# Fitting a minibinder against strands and loops

A protein surface that mixes oily side chains with exposed backbone poses an awkward chemical problem. A partner has to cover the nonpolar patches while compensating any polar groups that it takes away from water. The site considered here, built mostly of strands and loops, belongs to an EF-hand domain-containing protein from Rhizobiaceae, and its partner is a helical minibinder of 91 residues. All structures and binding outcomes below are computed predictions, and none comes from an assay.

Target sequence: MSSLAILMAVAPSVASAQQPLLSDPEIYEKDHYRKECPGVLFGDGFIKRFDVNNDGLIDAVVNHGEMTCKGQKGIGCTEEGCPNNFYLQVKEGGYFMIATAQIYGYDFVKRFGNMVFVFKMHPKYCNRTEKPDCEMTVRIRGAQMVTISKK

Starting binder sequence: QVFVDFEKFTPEHLGTLAAYLIKLIKDEKESRESYADQVVEMLKYVLKNEPKKVKKELLKVVLDSLPLLKKQKKYYDKILKEAEKVEKEVQ

The predicted pose of the binder on its target:
């Protein structure tokens, strides 16, 4: 017996065994949270779309602080902020979630020739117990979120 | 690793990210170690924190994807070593 056929040497088995590329994160996340919280409302800032890793493809950032569930603004939010999920689009037409961050907010700005995120986070992420909030500069490089600095 | 809180990933997200990172190890020379390290950390995460069903799900995706790394044996071996630990836990 050819072990090639048994060993999934047929390359399509890898592609066929993977889940399809994720649908648009707005659809995927909204569908999920409509099931978790019937009647959930999504604010204008629920999803933002821009190229986060300079590959020419438009990516997505989903902010769970922009959901309202039964009158409560935010899902998964704590005193450390709200989850923000970071999705990269790939040229094959799908998305992957590569990171999540519990943050108070972010800016996406140019520094030293690169677009970077500047997160406002709980002081503990800068190794302090109280104010000021942690300002953490991060970059998405390829498919990974990398911390550049924090203060 | 600071912002990869895997417990907030669905099993589907874990699988698709792992497969994509393995594809990047094949295709991109510059960050192979970093991508391989992340796949290893995902495997360590499910080993420690997730039920058997989720462990099996990620394991299958990783093992199905590993043959892409025929020419990147260092990273193949590194990922396989951790995948074998997960495999022992789901048998």
């Amino acid at each position: 017996m050819s072990s090639l056929a048994i060993l999934m040497a047929v390359a399509p088995s890898v592609a066929s065994a993977q889940q399809p590329l994720l649908s648009d994160p707005e659809i995927y996340e909204k569908d999920h949270y409509r099931k978790e919280c019937p009647g959930v409302l999504f604010g204008d800032g629920f999803i933002k779309r821009f190229d986060v890793n300079n590959d020419g493809l438009i990516d997505a950032v989903v902010n769970h602080g922009e959901m309202t569930c039964k009158g409560q603004k935010g899902i998964g939010c704590t005193e450390e902020g709200c989850p923000n999920n970071f999705y990269l689009q790939v040229k094959e037409g799908g998305y992957f979630m590569i990171a999540t961050a519990q943050i108070y907010g972010y800016d996406f700005v140019k520094r030293f020739g690169n677009m970077v995120f500047v997160f406002k986070m709980h002081p503990k992420y800068c190794n302090r117990t109280e104010k000021p909030d942690c300002e953490m500069t991060v970059r998405i490089r390829g498919a990974q979120m990398v911390t550049i600095s924090k203060k | 690793q600071v912002f990869v809180d895997f417990e907030k990933f669905t099993p589907e997200h874990l699988g698709t990210l792992a497969a994509y990172l393995i594809k990047l190890i094949k295709d991109e020379k510059e960050s192979r170690e970093s991508y391989a390290d992340q796949v290893v950390e995902m495997l360590k995460y499910v080993l420690k924190n997730e039920p058997k069903k989720v462990k099996k799900e990620l394991l299958k995706v990783v093992l199905d994807s590993l043959p892409l790394l025929k020419k990147q044996k260092k990273y193949y071996d590194k990922i396989l070593k951790e995948a074998e630990k997960v495999e022992k836990e789901v048998q």

Each candidate is made by mutating the incumbent, the best binder so far, and is compared with it.

## The binder's first helix

The candidate p.Leu21Arg is predicted to bind worse than the starting design. The binder's Leu21 only grazes target Ala143, and with arginine there the complex cannot be modelled reliably. A long, charged side chain may be hard to accommodate here, though so marginal a contact offers little explanation.

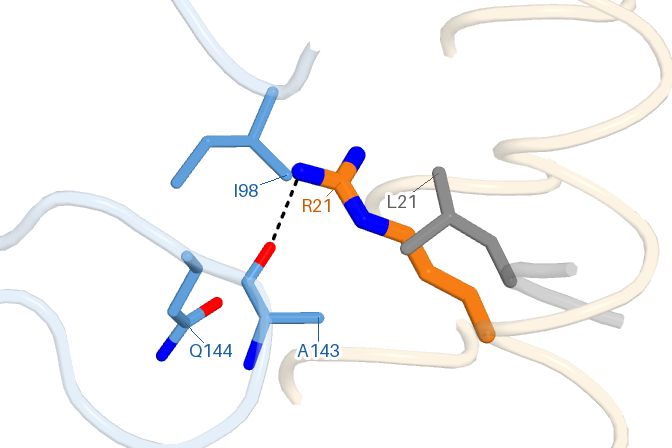
Binder mutation p.Leu21Arg, with the old side chain in gray, the new one in orange, and target Ile98, Ala143 and Gln144 in blue. Only one of the repeated predictions is pictured each time, with dashes for its possible hydrogen bonds; the text counts only contacts that most of the models share.

With p.His13Trp, predicted binding is greatly improved. Histidine lies against target Leu22, Tyr28 and Met97, while tryptophan keeps Leu22 and Met97 and exchanges Tyr28 for Phe96. The binder also shifts, pairing its Gln1 backbone with that of target Thr147 and bringing its Leu24 against target Gly142. The larger ring plausibly covers this nonpolar patch better. This candidate becomes the incumbent.

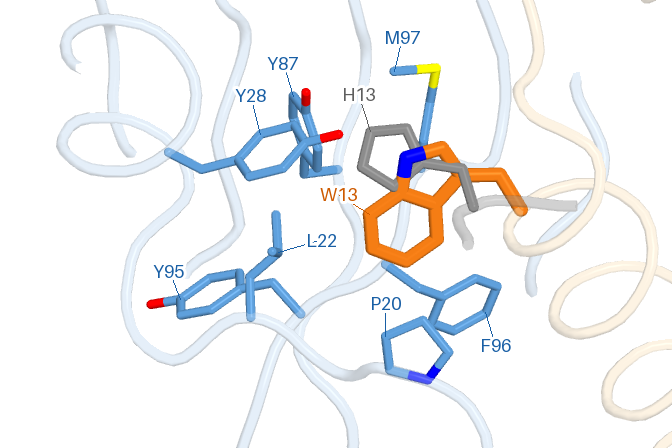
Binder mutation p.His13Trp among target Leu22, Tyr28, Tyr87, Phe96 and Met97.

The p.Leu17Ser candidate is expected to be a much weaker binder. Leucine rests on target Phe96 and Ile98, whereas serine scarcely reaches target Met97. The binder moves and finds other contacts, but its Phe3 leaves target Ala101 and its Phe9 leaves target Ile98. Serine is probably too small and polar to cover the strand's hydrophobic side chains.

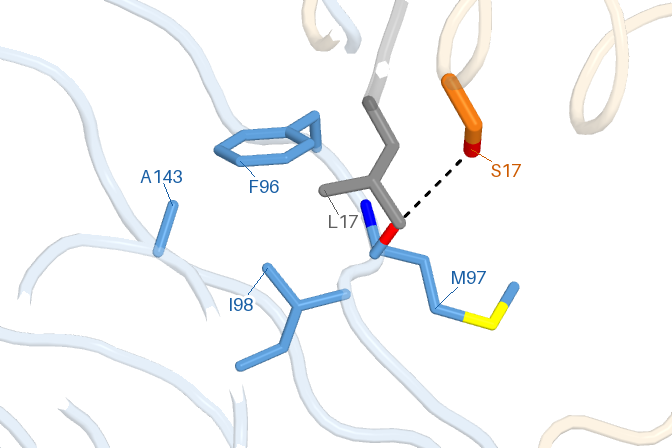
Binder mutation p.Leu17Ser beside target Phe96, Met97 and Ile98.

Next door, p.Thr16Trp sharply reduces predicted binding. Threonine fits against target Gln19 and Phe96, and the tryptophan variant has no dependable bound arrangement. The likely trouble is space: a gap that suits a small, branched side chain may not admit an indole ring.

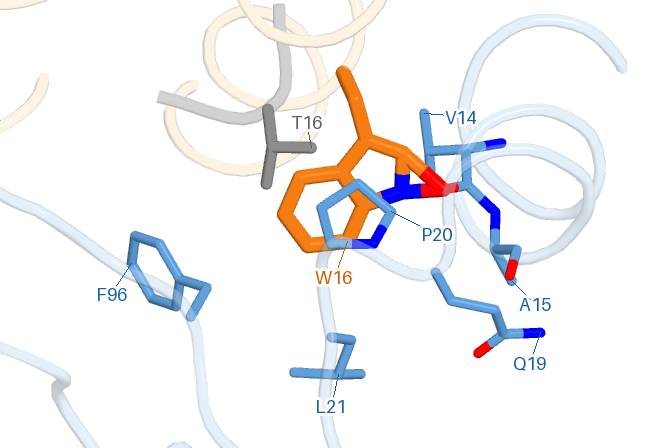
Binder mutation p.Thr16Trp near target Gln19, Pro20, Leu21 and Phe96.

## The flanking helices and the N-terminal loop

In the binder's second helix, p.Tyr35Ile is predicted to destabilize the complex severely. Tyrosine lies against target Gln144, but with isoleucine the binder's placement becomes uncertain. A flat ring can cover a glutamine side chain in a way that the shorter, branched isoleucine may be unable to match.

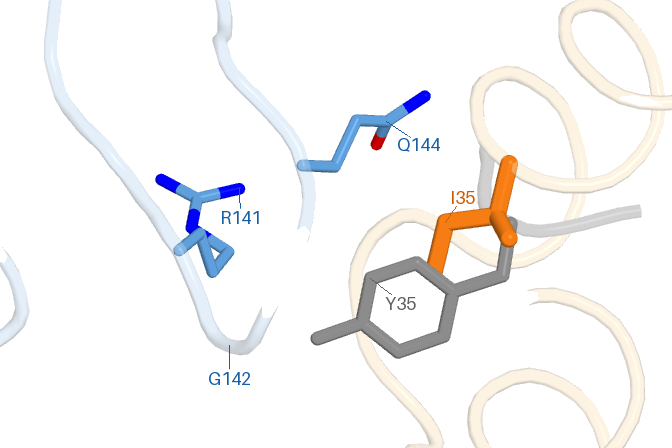
Binder mutation p.Tyr35Ile with target Arg141, Gly142 and Gln144.

The combination p.Asp5Asn + p.Lys23Leu + p.Asp64Gly is predicted to bind far worse. In the incumbent, Asp5 in the N-terminal loop brushes target Thr100, while Lys23 in the first helix and Asp64 in the third make no persistent contact. No trustworthy complex emerges for the candidate. These sparse contacts do not explain the loss, and the blame cannot be assigned to one mutation.

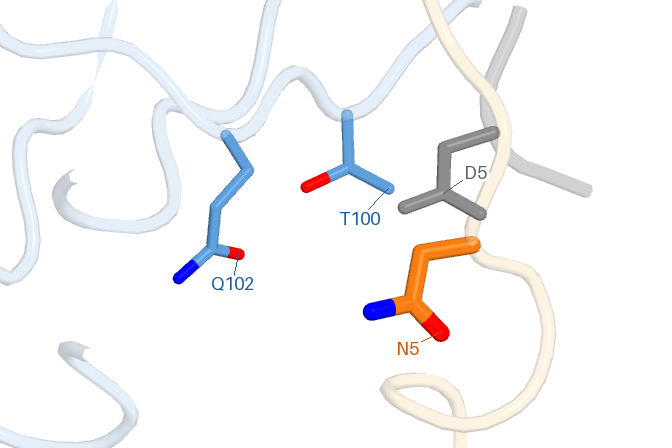
Binder mutation p.Asp5Asn near target Thr100 and Gln102.

Predicted binding is greatly reduced by p.Phe3Asn + p.Thr16Gln + p.Ser34Val. The binder's Phe3 nestles against target Ala101, Met121 and Tyr125 and pairs its backbone with target Met145. Its Thr16 meets target Gln19 and Phe96, and its Ser34, in the second helix, hydrogen-bonds to target Arg141 and Gln144. The mutant cannot be placed with confidence. Losing the ring, lengthening residue 16 or removing the serine hydroxyl could each contribute.

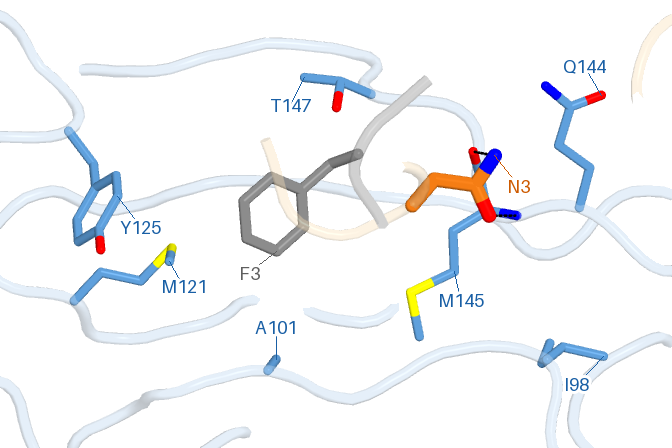
Binder mutation p.Phe3Asn among target Ala101, Met121, Tyr125 and Met145.

## Along the face of the first helix

The candidate carrying p.Tyr20Phe is expected to bind much more weakly. Tyrosine contacts target Leu88, Val90, Phe96 and Ala143. Phenylalanine keeps all but Leu88, and binder Lys23 gains a salt bridge to target Glu92. The hydroxyl appears to matter, although it has no evident hydrogen bond to the target in this incumbent, and the modest contact changes do not account for so large an effect.

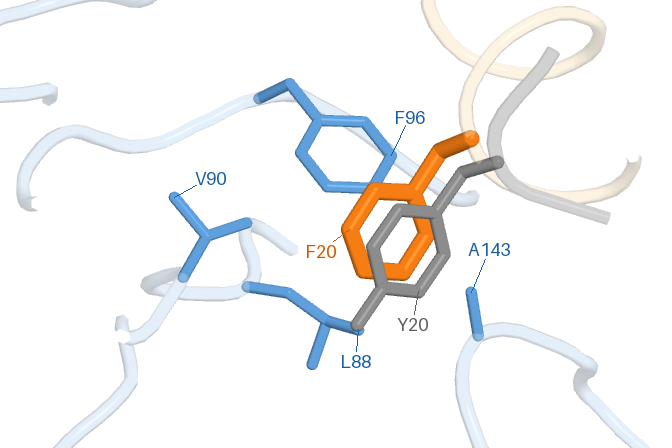
Binder mutation p.Tyr20Phe with target Leu88, Val90, Phe96 and Ala143.

With p.Glu12Tyr, the design is predicted to bind better. Glutamate only skims target Gln19, whereas tyrosine lies on target Pro20 and hydrogen-bonds to its backbone, apparently putting both ring and hydroxyl to use. As the binder shifts, its Trp13 reaches target Tyr87, its Lys23 pairs with target Glu92, and its Tyr35 bonds to the backbone of target Ala143. Some packing is lost elsewhere, but Tyr12 joins Trp13 in the new incumbent.

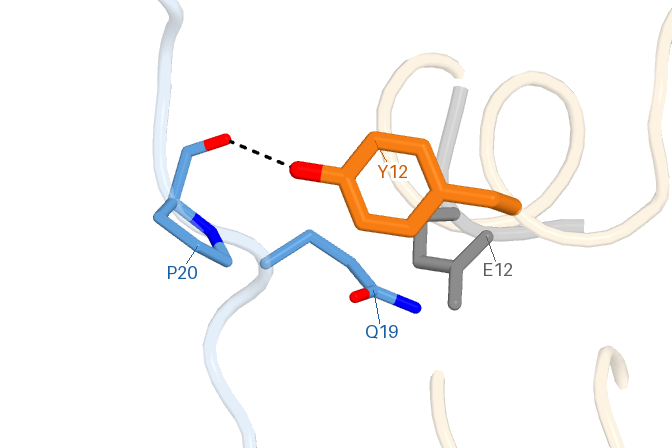
Binder mutation p.Glu12Tyr beside target Gln19 and Pro20.

On this background, p.Leu17Ser is predicted to destabilize the complex greatly. Serine now hydrogen-bonds to the backbone of target Met97, in place of leucine's packing against target Phe96 and Ile98. The binder moves, and its Gln1 and Phe3 lose their backbone pairing with the target. A new polar bond seems a poor exchange for hydrophobic cover here.

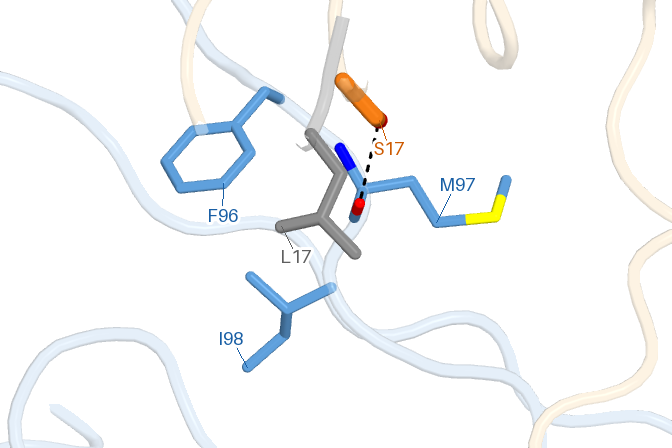
Binder mutation p.Leu17Ser next to target Phe96, Met97 and Ile98.

## The third helix and the patch around target Tyr28

Taken alone, p.Asp64Gly gives a much weaker predicted binder. Aspartate makes only a glancing contact with target Val14, and glycine makes no lasting one. Yet the binder repositions, separating its Leu17 from target Phe96 and breaking the hydrogen bonds from its Phe3 and Tyr35 to the target backbone. Flexible glycine may loosen the third helix, since the direct contact explains little.

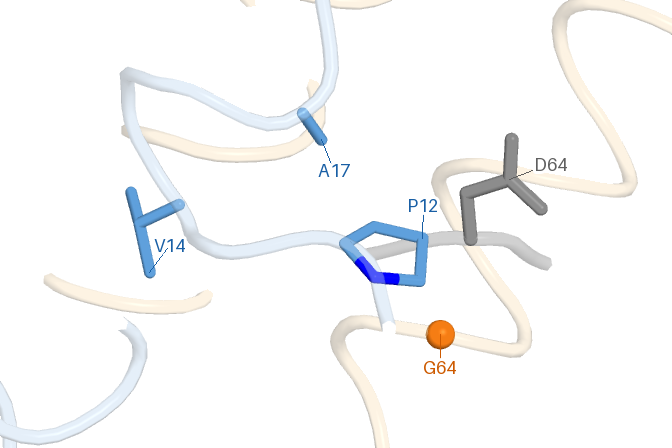
Binder mutation p.Asp64Gly near target Pro12, Val14 and Ala17.

The candidate p.Lys8Gly + p.Trp13His + p.Ser65Asn is expected to be a far stronger binder. In the loop, lysine's packing on target Thr100 gives way to glycine's faint contact with Met97 and Thr100. Histidine keeps tryptophan's contacts with target Tyr28, Tyr87 and Met97, gives up Leu22 and Phe96, and hydrogen-bonds to Tyr87 instead of Tyr28. In the third helix, binder residue 65 trades a light touch on target Gln18 for one on Ala17.

The binder also resettles, with its Tyr12 now against target Leu22 and Tyr28. This comparison cannot divide the credit among the mutations, and all three pass into the new incumbent.

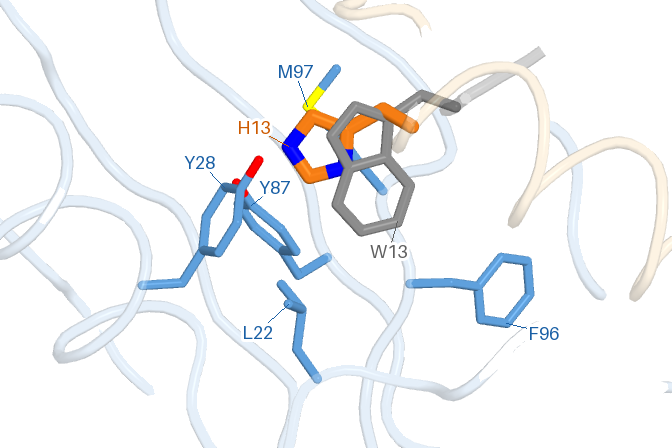
Binder mutation p.Trp13His among target Leu22, Tyr28, Tyr87, Phe96 and Met97.

Applied to that incumbent, p.His13Trp reduces predicted binding. Tryptophan regains target Leu22 and Phe96 and hydrogen-bonds to target Tyr28 in place of Tyr87, but binder Tyr12 loses its hold on target Leu22 and Tyr28. The neighboring rings may compete for one patch. That would explain why tryptophan is favored beside the binder's original Glu12 while histidine, which stays, is favored here.

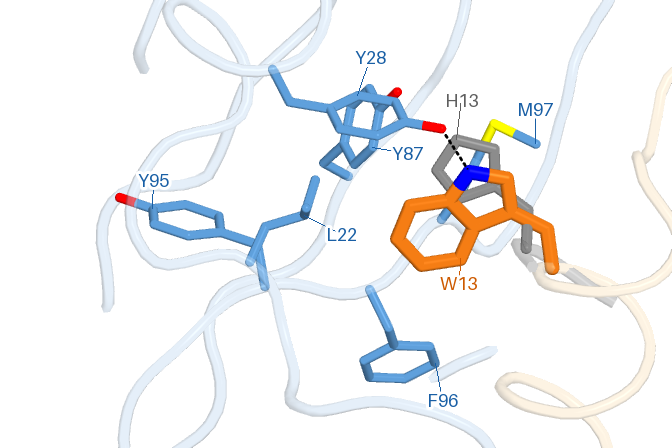
Binder mutation p.His13Trp with target Leu22, Tyr28, Tyr87 and Phe96.

## The binder's loop and the target's N-terminal stretch

A binder with p.Phe3Leu is predicted to bind worse. Phenylalanine now sits against target Ala101, Met136 and Met145, and leucine retains only the packing and backbone bond with Met145. Farther off, binder Tyr12 leaves target Tyr28 and binder His13 loses its bond to target Tyr87. Hydrophobicity alone seems insufficient, with the ring's reach needed to span these strands.

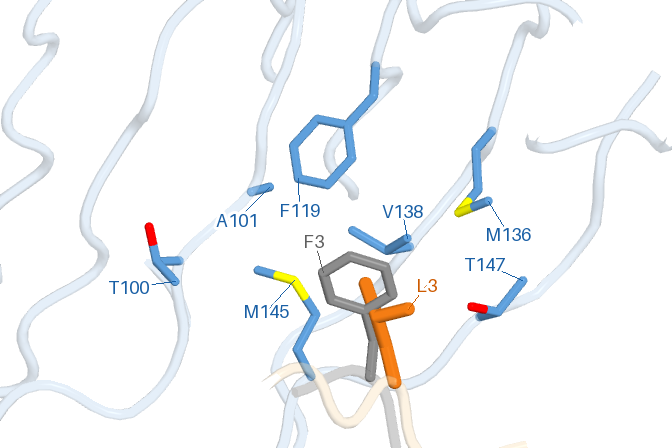
Binder mutation p.Phe3Leu among target Ala101, Met136, Val138 and Met145.

After p.Asn65His, predicted binding is essentially unchanged. Asparagine hardly meets target Ala17, while histidine hydrogen-bonds to that residue's backbone and leans on target Gln18. Meanwhile, binder Tyr20 loses the hydrogen bond it makes to target Glu92 in the incumbent. The gain and loss may cancel, and the incumbent keeps Asn65.

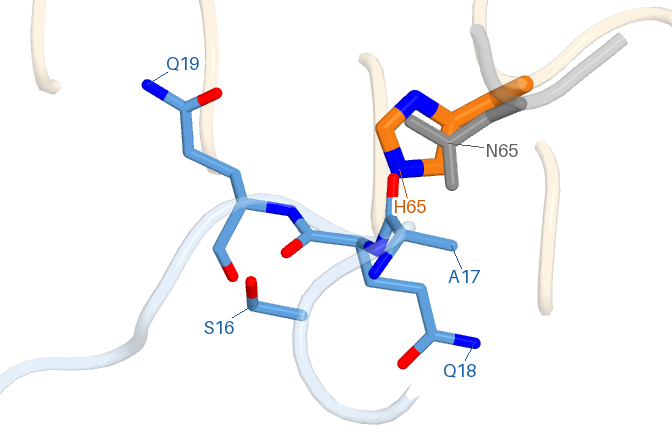
Binder mutation p.Asn65His beside target Ser16, Ala17, Gln18 and Gln19.

The reversion p.Tyr12Glu is expected to weaken binding drastically. It removes the side chain that bonds to the backbone of target Pro20 and covers target Leu22 and Tyr28, and leaves no reliable model of the complex. A carboxylate is probably ill suited to this largely nonpolar patch, on which the incumbent may now depend more heavily.

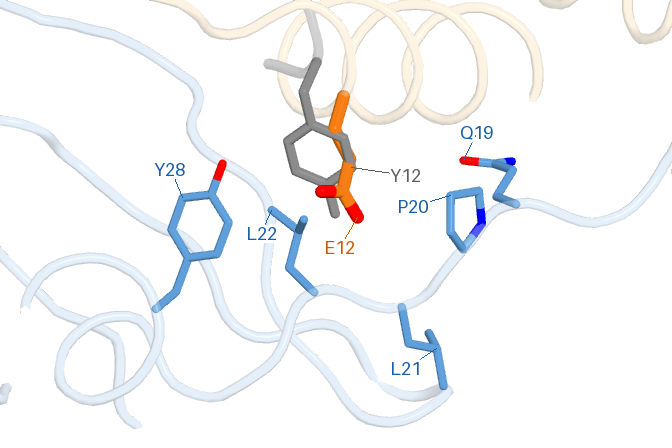
Binder mutation p.Tyr12Glu near target Pro20, Leu22 and Tyr28.

Together, p.Phe9Tyr + p.Lys23His + p.Leu68Met are predicted to destabilize the complex strongly. The binder's Phe9 lies along target Met97, Ile98, Ala99 and Thr100, its Lys23 forms the salt bridge to target Glu92, and its Leu68, in the third helix, has no stable target contact. How the mutant would sit is unclear. A buried hydroxyl or a lost positive charge could be responsible, but neither is tested separately.

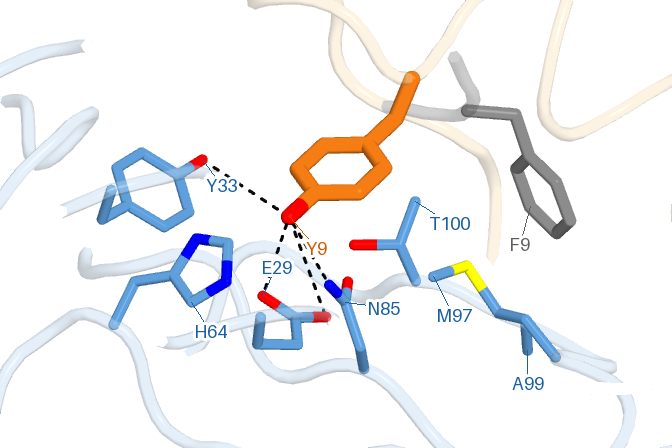
Binder mutation p.Phe9Tyr with target Tyr33, Asn85, Met97, Ala99 and Thr100.

For p.Phe3Ser + p.Phe9Tyr + p.Tyr76Phe, predicted binding is much reduced. Binder Tyr9 preserves phenylalanine's packing and adds hydrogen bonds to the backbone of target Ile98 and Ala99. Binder Ser3, however, keeps only a trace of contact with target Met145, and binder Gln1 unpairs from target Thr147. Residue 76, in the binder's fourth helix, has no consistent target contact in either form. Losing the binder's Phe3 is a plausible cause, given the leucine result, though the other mutations may contribute.

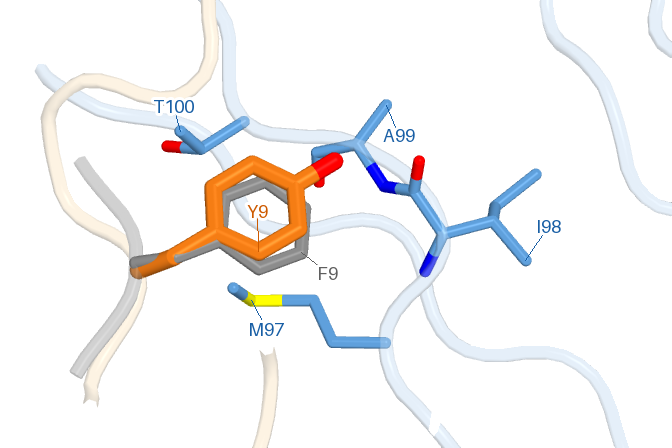
Binder mutation p.Phe9Tyr alongside target Met97, Ile98, Ala99 and Thr100.

## The interface as a whole

The best design overall is the incumbent produced by p.Lys8Gly + p.Trp13His + p.Ser65Asn, and it is predicted to bind far better than the start, with a confidently modelled interface. Because position 13 returns to histidine, its net difference from the starting binder is p.Lys8Gly + p.Glu12Tyr + p.Ser65Asn.

Final binder sequence: QVFVDFEGFTPYHLGTLAAYLIKLIKDEKESRESYADQVVEMLKYVLKNEPKKVKKELLKVVLDNLPLLKKQKKYYDKILKEAEKVEKEVQ

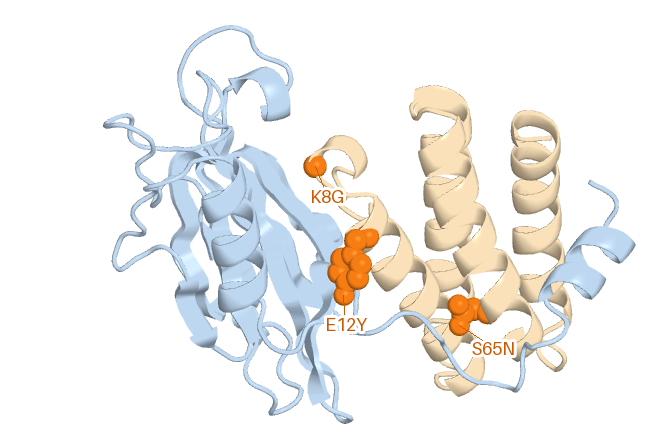
The whole final complex, with the target in pale blue, the binder in pale orange and the side chains that differ from the start as orange spheres.

The predictions favor a binder that covers the target's strands with well-fitted hydrophobic side chains: phenylalanine at binder position 3, leucine at 17 and tyrosine, hydroxyl included, at 20. The binder's Phe9 belongs to the same surface, although it is never mutated alone. Against the target's loops, the favored binder residues are tyrosines at 12 and 35, which combine ring packing with hydrogen bonds to the backbone, and a compact threonine at 16. The choice at 13 depends on context, with histidine preferred once Gly8, Tyr12 and Asn65 are present.

Polar contacts complete the modelled interface, though their separate contributions are untested. The binder's N-terminal backbone pairs with target Met145 and Thr147, its Lys23 meets target Glu92, and its Ser34 and Gln38 bond to target Gln144.

In the binder, the predictions argue against shrinking position 3, trading away the tyrosines at 12, 20 or 35, and introducing tryptophan at 16, serine at 17, arginine at 21 or glycine at 64. They favor new contacts that leave the central hydrophobic packing intact and give neighboring side chains room to make their own.